Engineer: The target is archaeal small ribosomal subunit protein uS19: MAKKEFMYRGTGMEDLQKMPMDKFISLLPSRQRKTLKKGLPPEKRKLLVRLRKAKGALQKGENVIVKTHCRDMVVLPEMVGLTVGIYNGREFNIVELASEMVGHFLGEFALTRRRVKHSAPGIGATKSSMYVPLK

The starting design is an 85-residue minibinder: MSEEDEEFIEVLADFARDAIRYMVEERREAEARGGSEDPEEFIRRIKKRALNYYYFFGPDADDPEAFRAYLERAAKAIEEVLREQ

In silico complex, binder last:
């Protein structure tokens, strides 16, 4: 009996975690799939190395925060539970990766800090209210 | 081969190990449902899957040293997973 938690395109989280990388990639939207195809740039390769190490440390009870500029890296099932710092142009937004984030780009969870003028007058985001403190 | 490539080759071999474990479990489930597969065909599928991981995720530049290092680690991963049975 499968656990009834999170589903990604009809696949539960337990099955996603067991799924080989190439099979998981086939479930992704075209843009995410293309990002993960052959030719991973060196910075993404280094990120995967650091995330693998952080996962090992987490299994031993050590929470290691992995900071990255790779906003266009896709959240993989093996990353769930890890804590990452995602660069937004000014600072690293610290995020604990959750099941719902699988298949999204990391940058979706760290909005860019380059402010454009709001098209409507009124309340807009302020710079001082946009960062998330470390927990 | 650089130290960074060497570390990534280890990650890549771990991905292959995960895929091989998945294939072994699939075969066990298929056998439980009455299926069977020629053992030599199964091993060939495993080796092909491991090669595809280097093809899709390996370094872009042709690097015979990195490829050979991956093959050695993938071969060890195959032996380890099959021994666990």
């Amino acid at each position: 009996m499968a656990k009834k938690e999170f589903m990604y395109r009809g696949t539960g989280m337990e099955d996603l975690q067991k799924m080989p990388m190439d099979k998981f990639i086939s479930l992704l939207p075209s843009r995410q799939r293309k990002t993960l195809k052959k030719g991973l740039p060196p910075e993404k390769r280094k990120l995967l190395v650091r995330l693998r190490k952080a996962k090992g440390a987490l299994q031993k009870g050590e929470n290691v925060i992995v900071k990255t500029h790779c906003r266009d890296m896709v959240v993989l099932p093996e990353m769930v539970g890890l804590t990452v710092g995602i660069y937004n142009g000014r600072e690293f937004n610290i995020v604990e990766l959750a099941s719902e984030m699988v298949g999204h780009f990391l940058g979706e969870f760290a909005l860019t800090r380059r402010r454009v003028k709001h098209s409507a007058p009124g309340i807009g985001a302020t710079k001082s209210s946009m960062y998330v403190p470390l927990k | 081969m650089s130290e960074e490539d060497e570390e990534f080759i280890e990650v890549l071999a771990d991905f292959a190990r995960d895929a091989i474990r998945y294939m072994v479990e699939e075969r066990r489930e298929a056998e439980a449902r009455g299926g069977s597969e020629d053992p030599e065909e199964f091993i060939r599928r495993i080796k092909k899957r491991a090669l595809n991981y280097y093809y899709f995720f390996g370094p872009d530049a042709d690097d015979p040293e990195a490829f050979r290092a991956y093959l050695e680690r993938a071969a060890k991963a195959i032996e380890e997973v099959l021994r666990e049975q």

How does it sit?

Analyst: Every structure here is modeled, and every binding effect is a prediction rather than a measurement. The binder's first helix runs along the target's Arg45 to Lys53 stretch and reaches Pro20 and Lys23. Its second helix lies against the target's Met21, Asp22, Ile25 and Leu40.

Engineer: Before I order Phe8 to Ala in the binder, does it hurt binding?

Analyst: Yes, predicted binding suffers badly. On the first helix, Phe8 nestles among the target's Leu40, Arg45, Leu48 and Val49. With alanine, no reliable binding arrangement emerges, suggesting that a methyl group cannot fill this largely nonpolar patch.

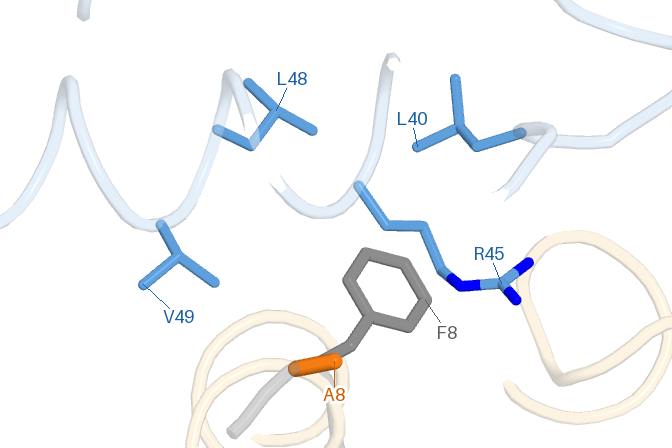
Phe8 to Ala, with the old side chain gray, the new one orange, and target Leu40, Arg45, Leu48 and Val49 blue. In every panel, a dashed line is a polar contact in that particular model; some don't hold up in repeat predictions, and the text doesn't count them.

Engineer: Does Phe8 to Thr improve recognition of the target?

Analyst: No, predicted recognition worsens sharply, and the binder's placement is again uncertain. Threonine is small and partly polar, so it probably cannot replace the ring's broad surface either.

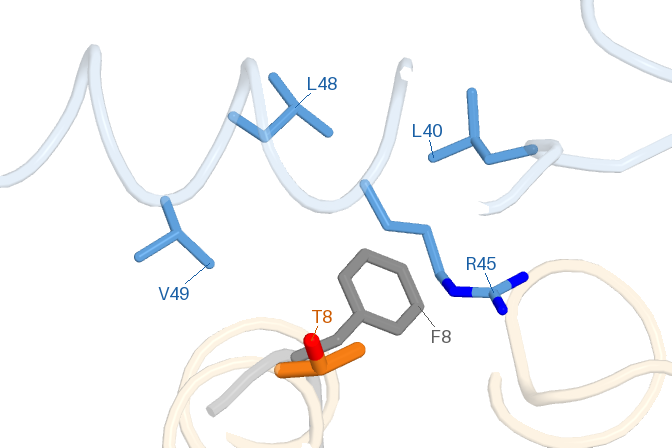
Phe8 to Thr, with target Leu40, Arg45, Leu48 and Val49.

Engineer: Tell me whether Glu7 to Tyr improves affinity.

Analyst: No, predicted affinity drops. Both side chains reach from the first helix to the target's Val49, but neutral tyrosine loses the salt bridge to its Lys53, which likely accounts for the cost.

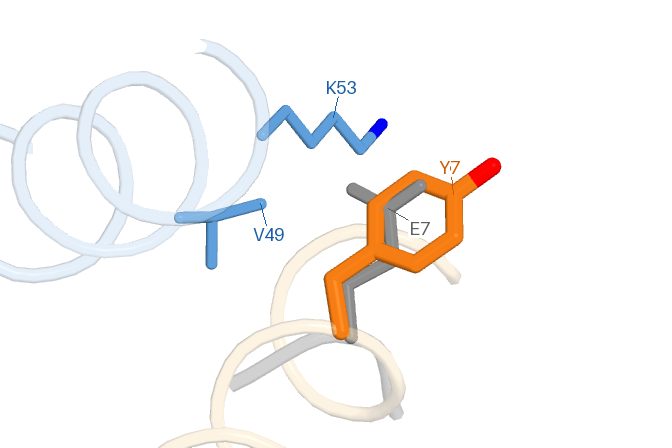
Glu7 to Tyr, beside target Val49 and Lys53.

Engineer: Would Phe56 to Leu count as an affinity-maturing mutation?

Analyst: Yes, computed affinity rises, and this design becomes the baseline. On the second helix, Phe56 only grazes the target's Lys37 and Gly39. Leucine settles against Lys37, while the binder's Phe57 gains contact with target Gly39. The smaller side chain may let the helix sit more snugly.

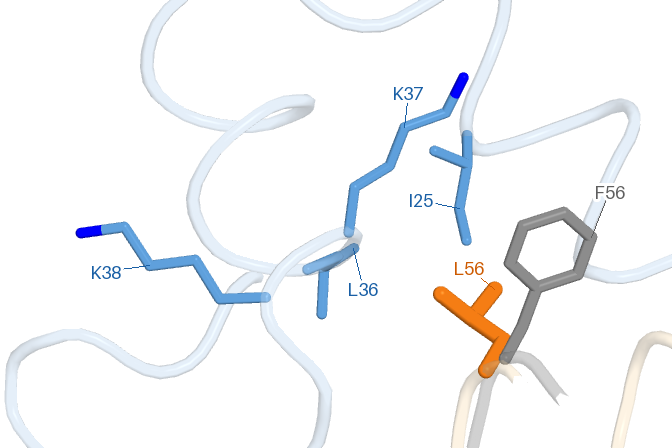
Phe56 to Leu, near target Ile25, Leu36, Lys37 and Lys38.

Engineer: Does Ala19 to Ile make this a better binder?

Analyst: No, a worse one is predicted. Either residue touches the target's Pro20 from the first helix. Binder Val11 gains target Leu48, but binder Arg49 loses Pro20, so the added bulk may disturb the fit around that proline.

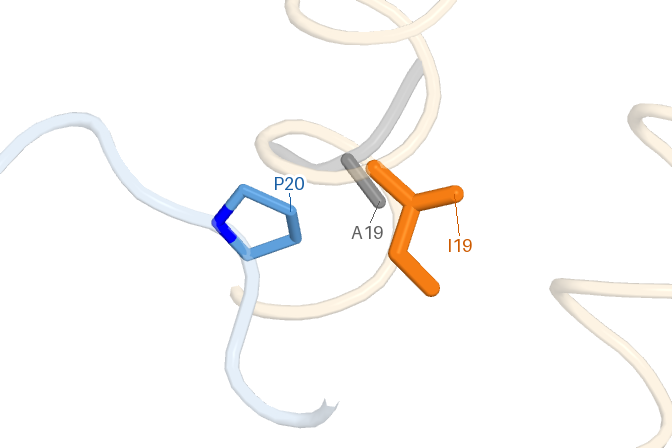
Ala19 to Ile, beside target Pro20.

Engineer: I'm thinking about Asp14 to Gly. Worth it?

Analyst: Probably not; binding is predicted to fall steeply. Asp14 rests against the target's Arg52 and forms a salt bridge with it. Glycine does neither, and binder Phe57 loses target Gly39. Glycine's flexibility may also loosen the first helix.

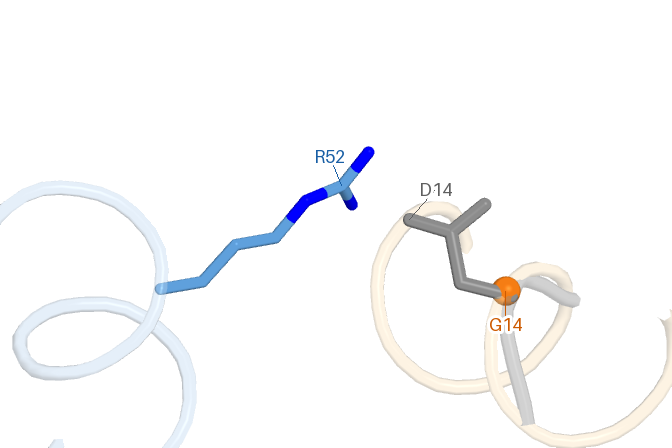
Asp14 to Gly, beside target Arg52.

Engineer: Before Glu7 to Asp goes on the order sheet, does it hurt binding?

Analyst: No, it's predicted to be essentially neutral, so the baseline keeps Glu7. Aspartate preserves the contact with target Val49 and the salt bridge to Lys53. Taken with the tyrosine design, this suggests charge matters more than length here.

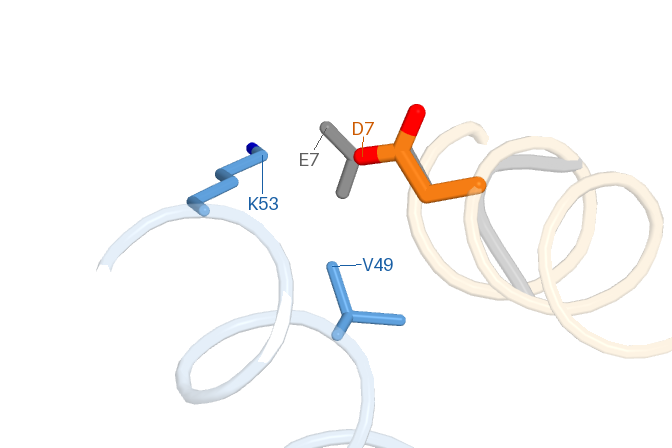
Glu7 to Asp, beside target Val49 and Lys53.

Engineer: Does Leu56 to Pro confer better recognition?

Analyst: No, modeled recognition worsens. Proline gives up the target's Lys37 and merely brushes Gly39 and Leu40. Binder Phe57 loses target Gly39, though binder Val11 gains target Leu48. Lacking a backbone amide hydrogen, proline may also distort the second helix.

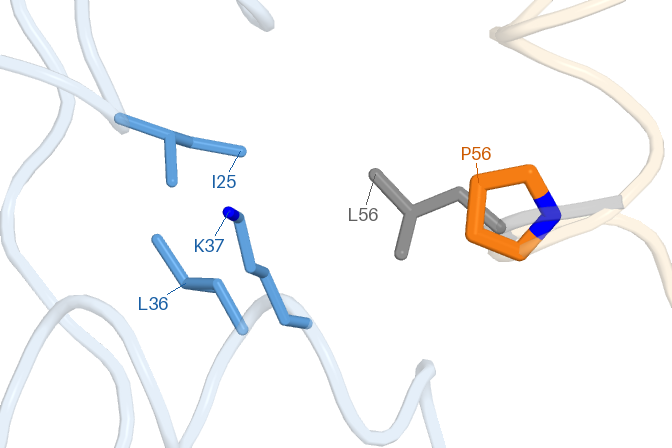
Leu56 to Pro, near target Ile25, Leu36 and Lys37.

Engineer: Can you say whether Tyr53 to Asp improves affinity?

Analyst: Affinity is expected to drop. From the second helix, Tyr53 lies against the target's Met21 and Asp22, hydrogen bonding to both backbones and to the Asp22 side chain. Aspartate, probably too short, holds no lasting contact. Binder Val11 gains target Leu48, apparently without compensating.

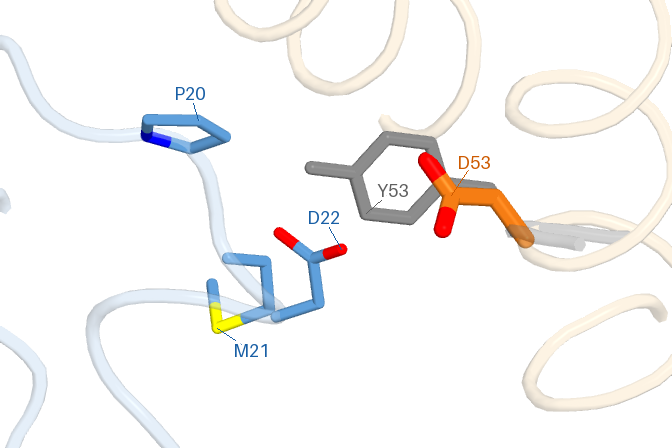
Tyr53 to Asp, with target Pro20, Met21 and Asp22.

Engineer: Would Tyr53 to Ile mature affinity?

Analyst: No, it erodes predicted affinity. Isoleucine touches target Asp22 but has no hydroxyl for hydrogen bonding. The binder's Arg49 and Leu56 gain packing against Asp22, and Leu56 makes a backbone hydrogen bond with target Gly39. However, binder Glu4 loses its salt bridge to target Lys46, and binder Phe8 and Arg49 lose target Leu48 and Pro20, respectively. The interface seems to shift without replacing what tyrosine supplies.

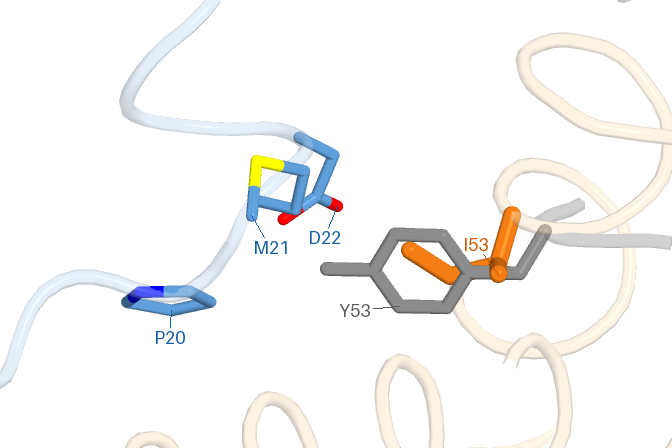
Tyr53 to Ile, with target Pro20, Met21 and Asp22.

Engineer: Does Tyr53 to Glu make a better binder?

Analyst: No, a much worse one is predicted. Glutamate only skims the target's Met21, loses the hydrogen bonds and may be repelled by its Asp22. Binder Phe57 also loses target Gly39. A new salt bridge from binder Glu26 to target Lys23, and contact between binder Pro59 and target Arg45, do not rescue the design.

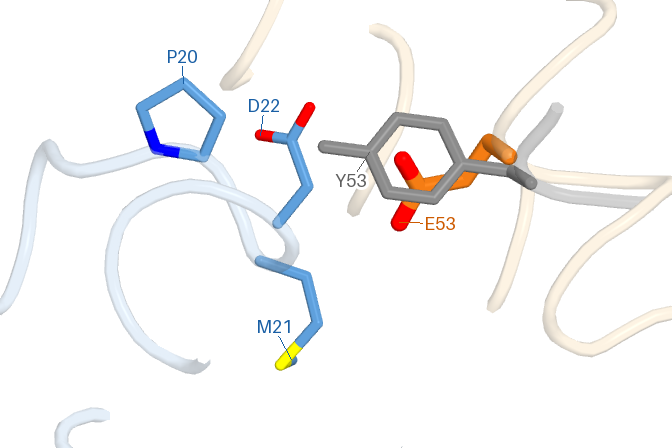
Tyr53 to Glu, with target Pro20, Met21 and Asp22.

Engineer: Is Tyr22 to Ser worth trying?

Analyst: Probably not; a large loss of binding is predicted. On the first helix, Tyr22 covers the target's Met19, Pro20 and Lys23 and hydrogen bonds to that lysine. Serine keeps only Pro20, suggesting the hydroxyl needs the ring's reach and surface. Target Gly39 gains a backbone hydrogen bond with binder Leu56 but loses binder Phe57.

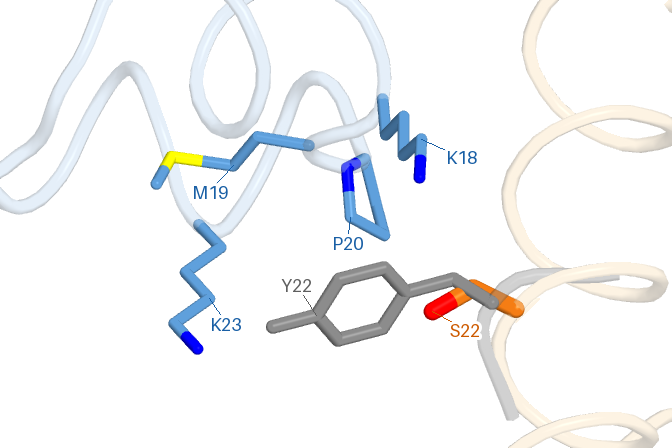
Tyr22 to Ser, near target Lys18, Met19, Pro20 and Lys23.

Engineer: Before I order Asp18 to Arg, does it hurt binding?

Analyst: No, it's actually predicted to help, and it joins Leu56 in the baseline. Asp18, on the first helix, has no stable target contact. Arginine lies along the target's Lys18 and Met19, hydrogen bonds to the Met19 backbone and forms a salt bridge with Glu78. Target Leu48 trades binder Phe15 for Val11, and binder Tyr53 loses its bond to the target's Asp22 backbone. Arginine's reach and positive charge plausibly outweigh those losses.

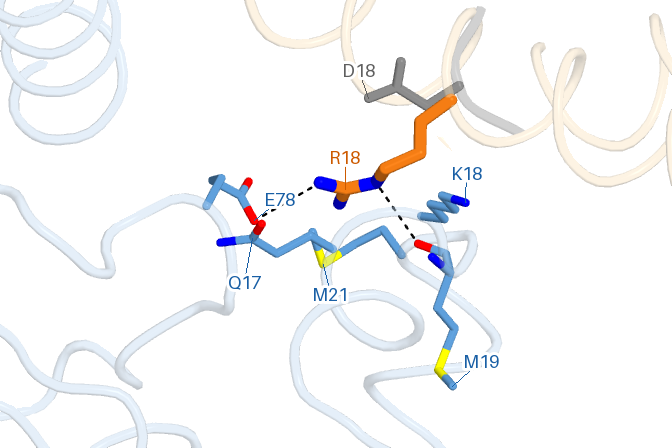
Asp18 to Arg, near target Lys18, Met19 and Glu78.

Engineer: Does Phe15 to Trp improve recognition?

Analyst: No, predicted recognition is about the same, so Phe15 stays. From the first helix, tryptophan keeps the target's Met21, adds Leu48 and Leu76, and hydrogen bonds to Glu78, while binder Tyr53 loses its packing against Met21. The contacts don't clearly explain why there is no gain.

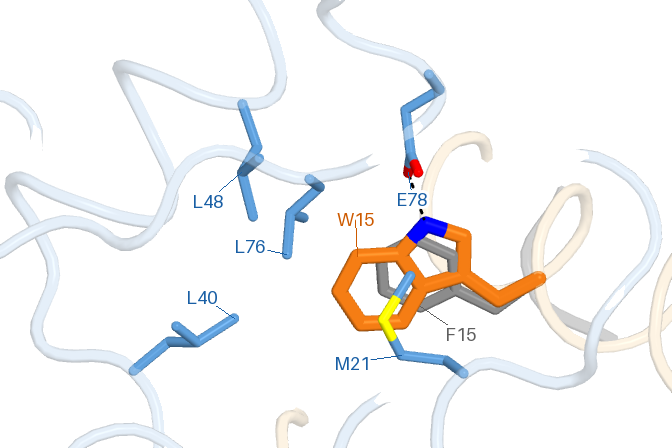
Phe15 to Trp, among target Met21, Leu40, Leu48, Leu76 and Glu78.

Engineer: Tell me whether Tyr53 to Trp raises affinity.

Analyst: No, computed affinity drops sharply. Tryptophan still rests on the target's Met21 and Asp22 but hydrogen bonds to neither. Every replacement tried here loses those bonds, which points to tyrosine's well-placed hydroxyl, though that doesn't explain why some cost more than others.

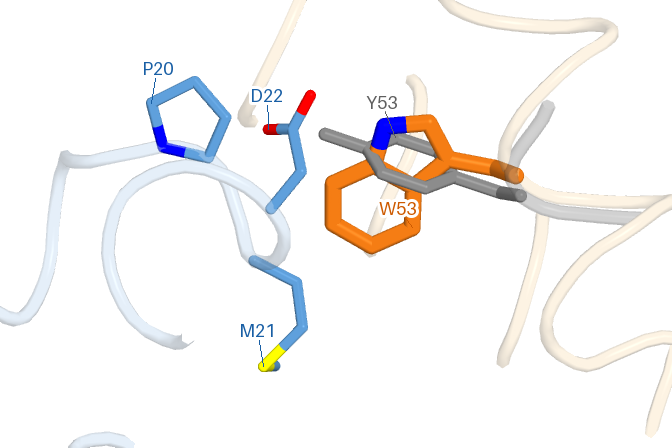
Tyr53 to Trp, with target Pro20, Met21 and Asp22.

Engineer: Would Ile46 to Ala be affinity-maturing?

Analyst: No, predicted affinity stays flat, and Ile46 remains. Neither residue at this second-helix position steadily touches the target, so trimming it presumably costs the interface little.

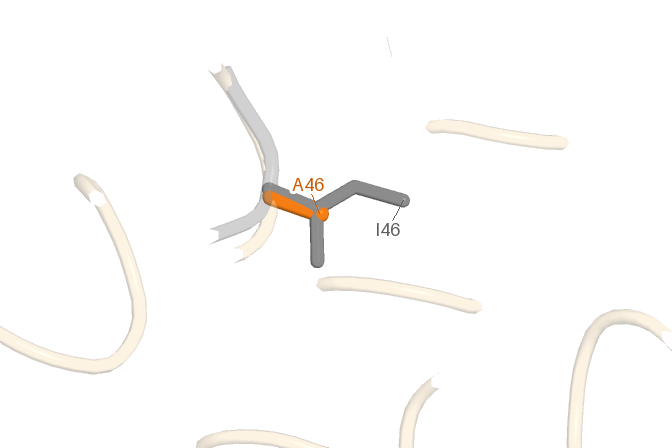
Ile46 to Ala, with no target residue close enough to draw.

Engineer: Does Leu71 to Met make the binder better?

Analyst: No, it's predicted to be much the same, and Leu71 remains. This swap of similar nonpolar residues sits on the third helix, where neither maintains contact with the target.

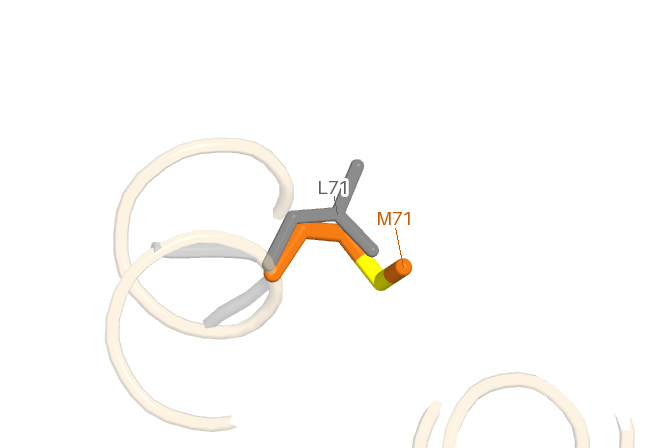
Leu71 to Met, with no target residue near enough to show.

Engineer: Which design comes out best?

Analyst: The one carrying Phe56 to Leu and Asp18 to Arg. It has a confidently modeled interface and is predicted to bind far better than the starting design: MSEEDEEFIEVLADFARRAIRYMVEERREAEARGGSEDPEEFIRRIKKRALNYYYLFGPDADDPEAFRAYLERAAKAIEEVLREQ

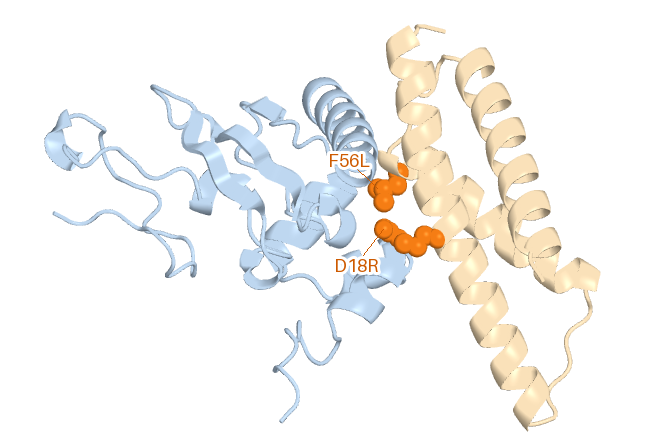
The final complex, with the target pale blue, the binder pale orange, and binder Arg18 and Leu56 as orange spheres.

Engineer: What does this target want from a binder?

Analyst: The predictions favor three aromatic anchors on the binder: Phe8 in the patch around target Leu40, Leu48 and Val49, Tyr22 bonding to target Lys23, and Tyr53 bonding to target Met21 and Asp22. They also favor matched charges, with Glu or Asp at binder position 7 for target Lys53, Asp14 for target Arg52, and Arg18 for target Glu78. Leucine suits binder position 56, alanine suits 19, and either phenylalanine or tryptophan serves at 15.

They argue against shrinking the anchors, replacing Tyr53 even with tryptophan, removing the acids at 7 and 14, adding branched bulk at 19, or putting proline at 56.